Tuning a minibinder against elongation factor 1-beta

The target is elongation factor 1-beta, a protein synthesis factor, from an archaeon of the TACK group. Its sequence, possibly a single domain, is: MGKIGMVFRAILDGERKAIDIVKELKEKLGGLEVEVADYREEPIGFGVSQLMIFLVGPDNEDVSDRVEQILGETKGISSFELDRISRI

The binding site lies across several strands and their adjoining loops, and it mixes hydrophobic side chains with charged ones. The binder has 82 residues and meets this site with two helices and the loop between them. Its starting sequence is: NEEDDKKILEEFKREAKFFKEKAIPKFSSRLIRNVAKLLYKILRLRLKSPKAKKLLKKLALEFLKEIMKEKREYEKEKRKLQ

In silico complex, binder last:
Amino acid sequence: MGKIGMVFRAILDGERKAIDIVKELKEKLGGLEVEVADYREEPIGFGVSQLMIFLVGPDNEDVSDRVEQILGETKGISSFELDRISRI
Amino acid sequence: NEEDDKKILEEFKREAKFFKEKAIPKFSSRLIRNVAKLLYKILRLRLKSPKAKKLLKKLALEFLKEIMKEKREYEKEKRKLQ
Repeated sequence: MGKIGMVFRAILDGERKAIDIVKELKEKLGGLEVEVADYREEPIGFGVSQLMIFLVGPDNEDVSDRVEQILGETKGISSFELDRISRI
Repeated sequence: NEEDDKKILEEFKREAKFFKEKAIPKFSSRLIRNVAKLLYKILRLRLKSPKAKKLLKKLALEFLKEIMKEKREYEKEKRKLQ
């Protein structure tokens, strides 16, 4: 049974701490069998940071679509994009 | 005050350089544009005078034009190496 790794690059607007955003994501993504395997925050200037989010979950298009929906609904994330996807 | 506004505008120039160096190799053109809009919105709220806000808008538009040109050049050069 195959798993897929997804790395998202999210831009944080500074309204919320990265750790609080990740906590919310872990809760919401857990229902999809998607694990937040790691995250890394890096400042990019002006009190704004990027959050690299390393996800592992089922190789399922419906799950991937739902992940992107959840990221888009998360307060504190201004924008995001899929940086890398790989079969594990 | 006016001195605080000048400091914010000078910081913009320095931070814009820092952002450009990080973003061009890592971010898509779409993400770069979205971040530039976000940075403009954040800094505009910190500025006090209408003059400073107008200058920031000009600087941000010039920066966006410049970074998008450099991003296109980076992508073109990257394709040549494939």

Nothing here is measured: the structures and the outcomes alike come from computational prediction.

At the start, the binder's first helix lies against target Glu42, Ile44 and Phe46. Its loop reaches target Arg9, Ile11 and Glu81, and its second helix runs from target Glu81 past Val48 to Phe46. Each mutant is made from the best design so far, called the working design, and compared with it.

Can a mutant carrying K26R in the loop and S29E in the second helix out-bind the starting design? Prediction: yes, it can. Arg26 keeps the salt bridge that lysine makes with target Glu42, and position 29 has no lasting contact as either serine or glutamate. Elsewhere, binder Glu15 gains a hydrogen bond to the backbone of target Phe46. The contacts do not reveal which mutation helps, and both enter the working design.

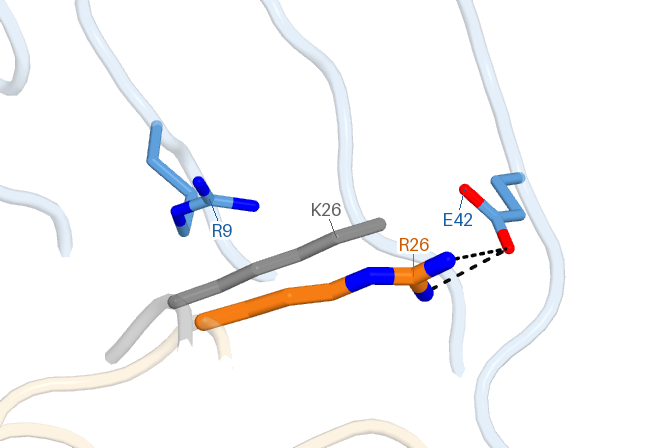
K26R is shown near target Arg9 and Glu42, with the old side chain gray, the new one orange and target residues blue. Here and below, any dashes link polar atoms that lie close in one sampled model; only those that persist from model to model count as bonds in the text.

Say we put V35Y into the second helix. Gain, loss, or no real change in binding? Prediction: a large loss. Val35 rests on target Ile11, whereas tyrosine touches Ile44 and Val48 instead. Binder Phe18 loses contact with target Ile44 and Gly45, and binder Glu15 loses its hydrogen bond. The ring is probably too bulky here and displaces its neighbours, so Val35 stays.

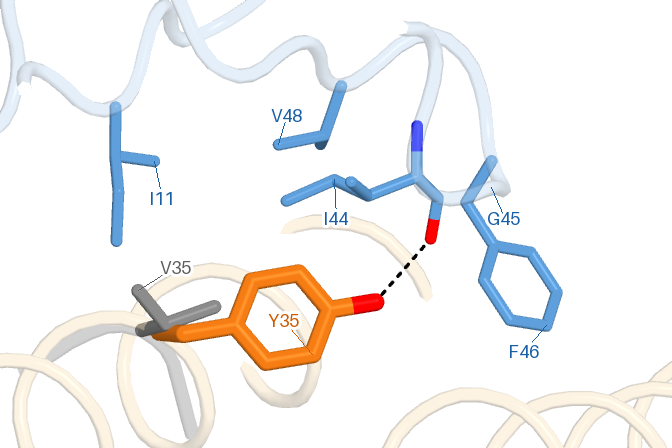
V35Y is shown among target Ile11, Ile44, Phe46 and Val48.

Does L39F, one turn further along, give better affinity than the working design has? Prediction: yes, better affinity. Leucine touches target Phe46 and Val48; phenylalanine keeps both and adds Gly45, while binder Val35 now reaches target Ile44. Glycine leaves its backbone exposed, and a flat ring plausibly covers that surface more fully. L39F is carried forward.

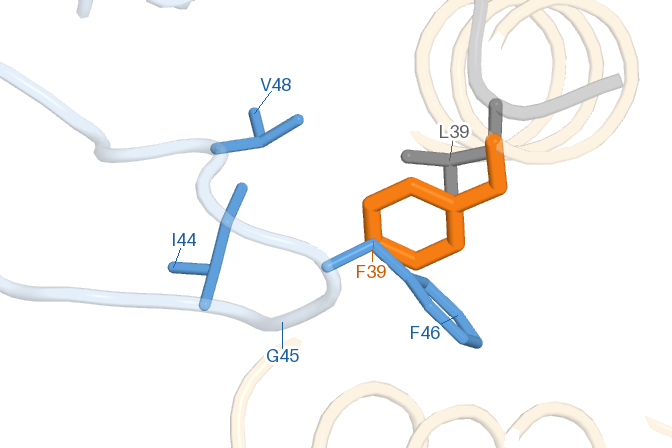
L39F is shown beside target Ile44, Gly45, Phe46 and Val48.

Can E15D, in the first helix, out-bind the working design? Prediction: no, it ties. Although one carbon shorter, aspartate still touches target Phe46 and hydrogen-bonds to its backbone, so either acid appears to serve. Binder Arg26 also comes close to the similarly charged target Arg9, with no evident net cost. Glu15 stays.

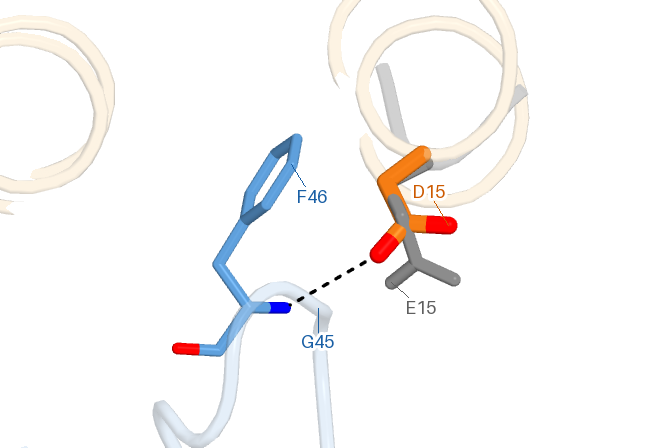
E15D is shown next to target Gly45 and Phe46.

Say we combine K22R in the first helix with F27V in the loop. Does binding rise, fall or hold steady? Prediction: it falls. Arg22 preserves lysine's contact and salt bridge with target Glu42. Phe27, however, spans target Arg9, Ile11, Ile44 and Gln50, and valine reaches only Arg9. A new hydrogen bond from binder Asn34 to target Ser79 does not rescue the mutant. The missing ring is the likelier cause, though neither mutation is tested alone.

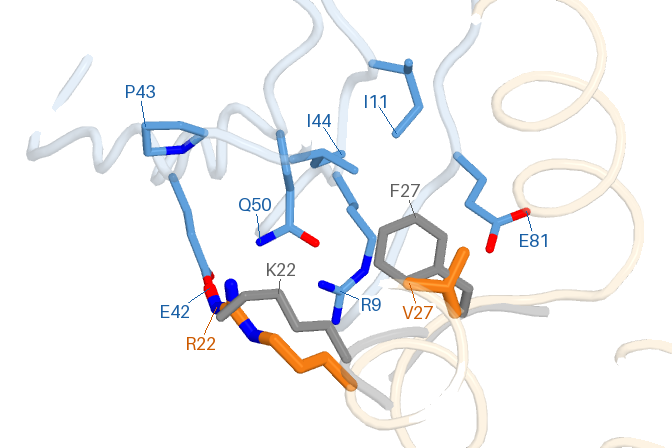
F27V and K22R are shown with target Arg9, Ile11, Glu42, Ile44 and Gln50.

Does L38Y, in the second helix, improve affinity for the target? Prediction: no, much poorer affinity. Like leucine, tyrosine lies against target Asp13 and Val48, and it adds a hydrogen bond to the Asp13 backbone. Yet binder Lys22, Asn34 and Val35 lose their packing against target Glu42, Ser79 and Ile44, respectively. The larger side chain may lever the binder out of position, costing more than a hydrogen bond repays.

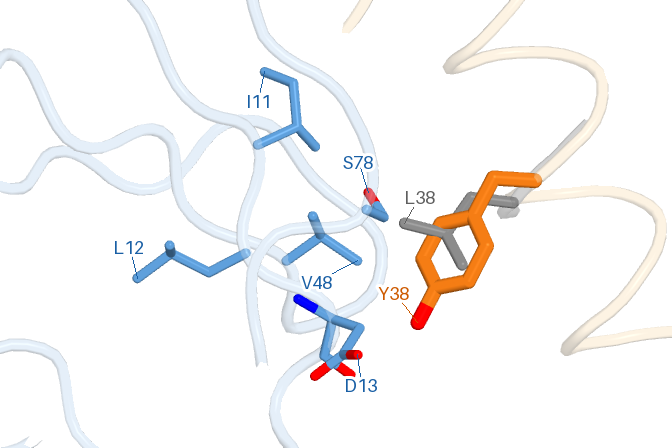
L38Y is shown near target Ile11, Asp13, Val48 and Ser78.

Can R30V, early in the second helix, bind more tightly than the working design? Prediction: no, the two are about level. Arg30 forms a salt bridge with target Glu81 and a hydrogen bond to the backbone of target Phe80, while valine makes no lasting contact. These polar links seem to add little, perhaps because water competes for the same groups. With no advantage to the mutation, Arg30 stays.

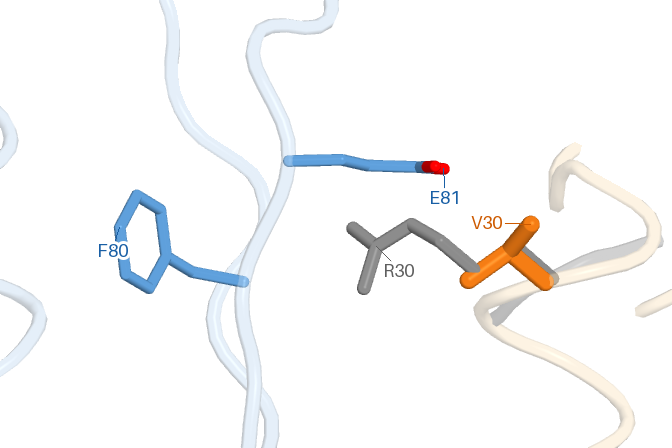
R30V is shown beside target Phe80 and Glu81.

Suppose we introduce F27D and F39V together. Gain, loss, or no real change? Prediction: a large loss of binding. Aspartate gives up all the contacts of the loop's ring, including those with hydrophobic target Ile11 and Ile44. Val39 holds on to target Phe46 but loses Gly45 and Val48, and the binder shifts on the target. Removing both rings probably strips away too much hydrophobic contact, although their shares cannot be separated.

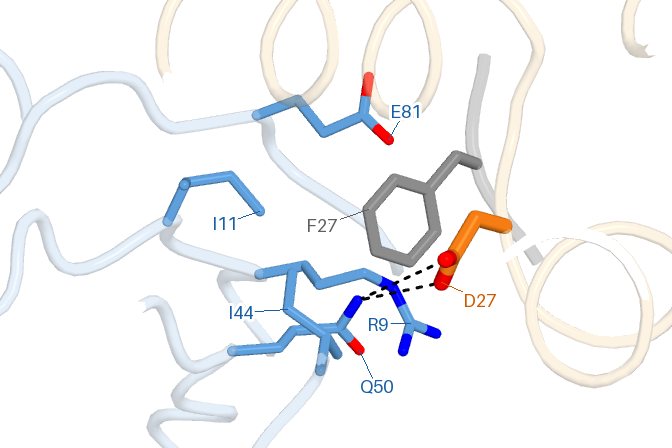
F27D is shown with target Arg9, Ile11, Ile44, Gln50 and Glu81.

Does K22Y together with F39L give the binder better affinity? Prediction: no, poorer affinity. Tyr22 trades the salt bridge for hydrogen bonds to target Glu42 and Gln50, and lies against both of them and Ile44. Leu39 loses target Gly45, binder Phe12 parts from target Phe46, and binder Arg26 loses its salt bridge. Because F39L undoes an earlier gain, it could explain the decline, leaving tyrosine's own effect uncertain.

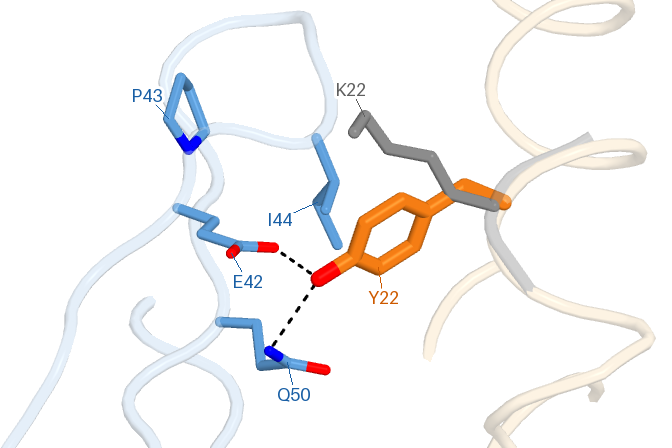
K22Y is shown near target Glu42, Pro43, Ile44 and Gln50.

Can F12E, in the first helix, out-bind the working design? Prediction: no, it falls far short. Phe12 sits against target Phe46, but the mutant cannot be placed reliably on the target, so its contacts are unknown. A charge is plausibly unwelcome among the hydrophobic side chains around Phe46, and it might also disturb the packing of the binder's own helices.

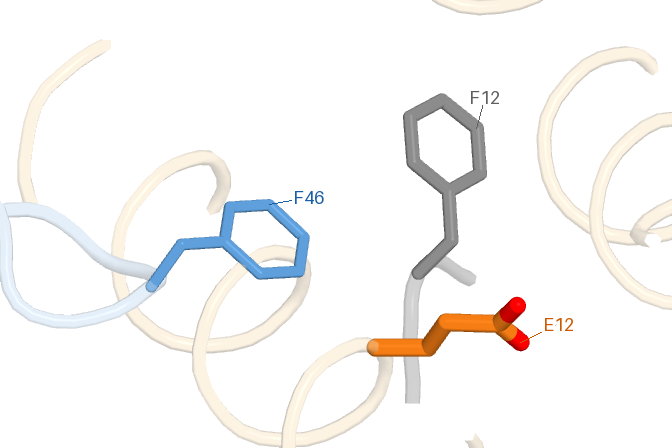
F12E is shown by target Phe46, with the mutant laid onto the earlier design's pose.

Say we build in E15W and R30T. Is binding stronger, weaker or much the same? Prediction: much the same. Trp15 still touches target Phe46 but hydrogen-bonds to the backbone of Ile44 instead, and Thr30 drops arginine's links to target Phe80 and Glu81. Binder Phe12 loses target Phe46, while binder Phe18 and Phe19 lose target Ile44 and Phe39 gains it. Tryptophan may make up for the packing it displaces. Neither mutation is kept.

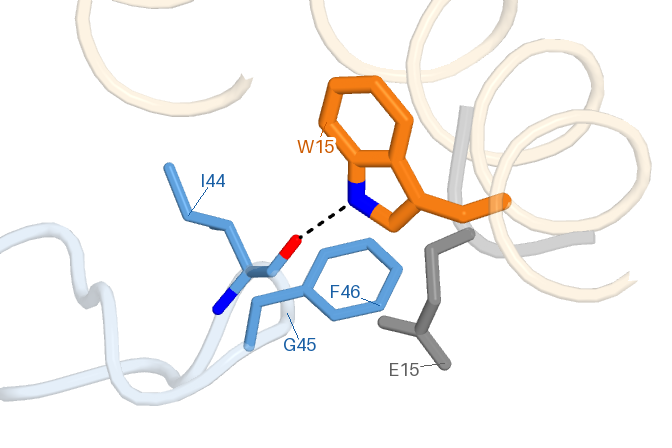
E15W is shown alongside target Ile44, Gly45 and Phe46.

Do E15S and F19V, both in the first helix, raise affinity? Prediction: no, they lower it. Serine remains against target Phe46 but lacks the backbone hydrogen bond, and valine only grazes target Ile44, where Phe19 makes firm contact. Binder Val35 also loses Ile44. Shrinking both side chains probably leaves this patch poorly covered, with nothing large to fill the gap.

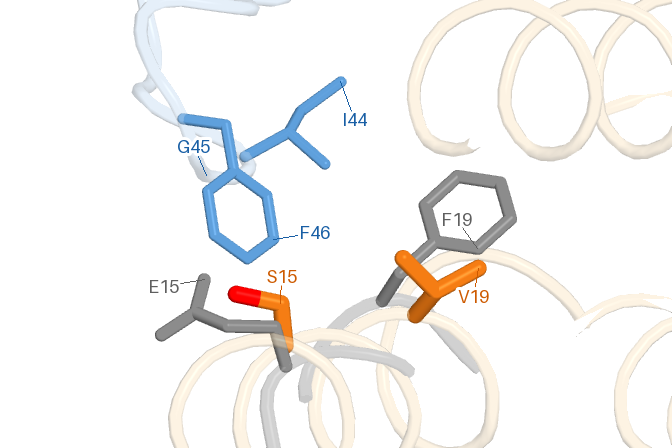
E15S and F19V are shown with target Ile44, Gly45 and Phe46.

Can a mutant with both L38Y and F39Y out-bind the working design? Prediction: no, it trails by a wide margin. Leu38 and Phe39 together cover target Asp13, Gly45, Phe46 and Val48, but the mutant yields no trustworthy arrangement to compare. L38Y is very damaging alone and may be explanation enough, so this says little about tyrosine at position 39.

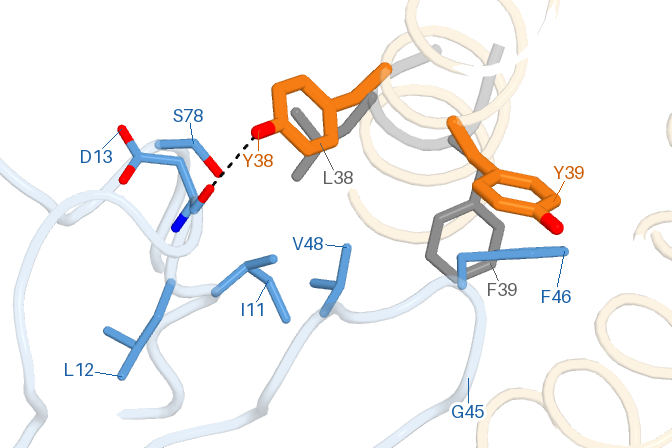
L38Y and F39Y are shown with target Asp13, Gly45, Phe46 and Val48.

Suppose we make L43F in the second helix. Gain, loss, or no real change in binding? Prediction: loss. Both side chains touch target Phe46, and binder Ala16 now does too. Meanwhile binder Lys22 and Val35 lose their packing against target Glu42 and Ile44. Extra bulk at this end may tilt the binder, though the contacts give no firm explanation.

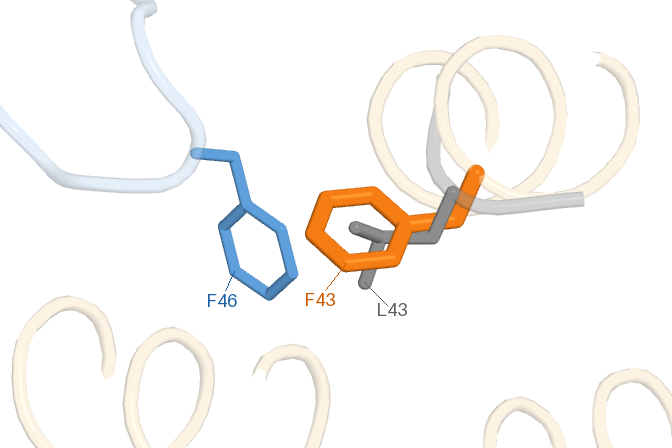
L43F is shown next to target Phe46.

Does pairing E15D with F39L give better affinity than the working design has? Prediction: no, affinity is poorer. Asp15 retains glutamate's contacts with target Phe46, but Leu39 gives up target Gly45 and binder Val35 loses target Ile44. New contacts from binder Phe19 to target Phe46 and binder Leu38 to target Ser78 do not compensate. Since E15D alone is neutral, the loss points to F39L.

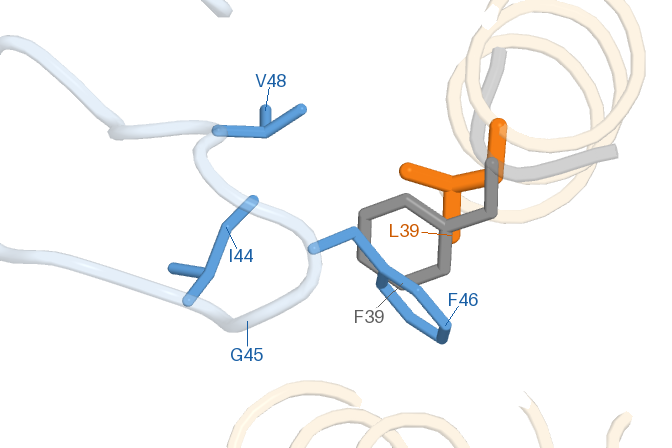
F39L is shown against target Ile44, Gly45, Phe46 and Val48.

Can K22F, in the first helix, out-bind the working design? Prediction: yes, it can. Lysine contacts only target Glu42, whereas phenylalanine gives up the salt bridge and spreads across Glu42, Ile44 and Gln50. Binder Phe39 also reaches target Ile44. The gain comes even though binder Glu15 loses its hydrogen bond and binder Arg26 its salt bridge, suggesting that broader packing outweighs these polar links. K22F is kept.

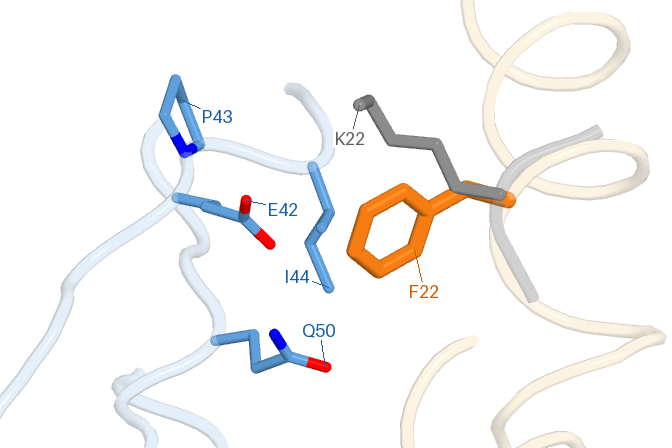
K22F is shown near target Glu42, Pro43, Ile44 and Gln50.

The best design overall carries K22F, K26R, S29E and L39F. It is predicted to bind far better than the start, and its interface is modelled with confidence. Its sequence is: NEEDDKKILEEFKREAKFFKEFAIPRFSERLIRNVAKLFYKILRLRLKSPKAKKLLKKLALEFLKEIMKEKREYEKEKRKLQ

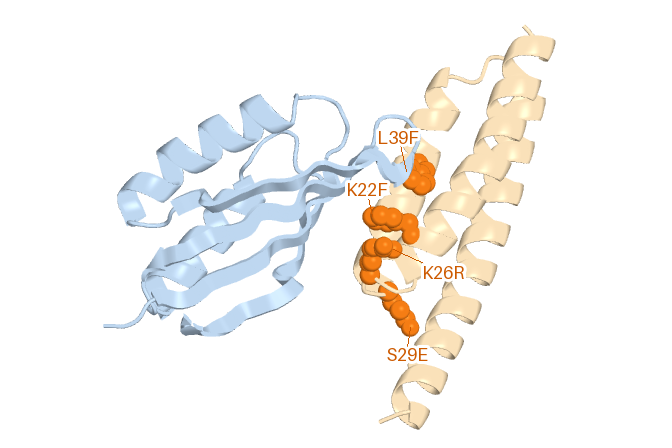
The whole final complex is shown with the target pale blue, the binder pale orange and the side chains changed from the start as orange spheres.

For this target, the predictions favor close hydrophobic coverage of its Ile11, Ile44, Gly45, Phe46 and Val48. The clearest support is for phenylalanine at binder position 22, across target Glu42, Ile44 and Gln50, and at position 39, over target Gly45 and its neighbours. They also favor keeping binder Phe12 against target Phe46 and, on the evidence of paired mutations, the rings of binder Phe19 and Phe27. Binder Val35, Leu38 and Leu43 fare better than the aromatic replacements tried there.

Polar contacts appear more negotiable. Binder position 15 accepts either acid, position 30 can lose its salt bridge, and Arg26 and Glu29 are supported only as a pair. The predictions argue against putting acids in place of the interface rings, shrinking those rings, or crowding the second helix with aromatic side chains at positions 35, 38 and 43.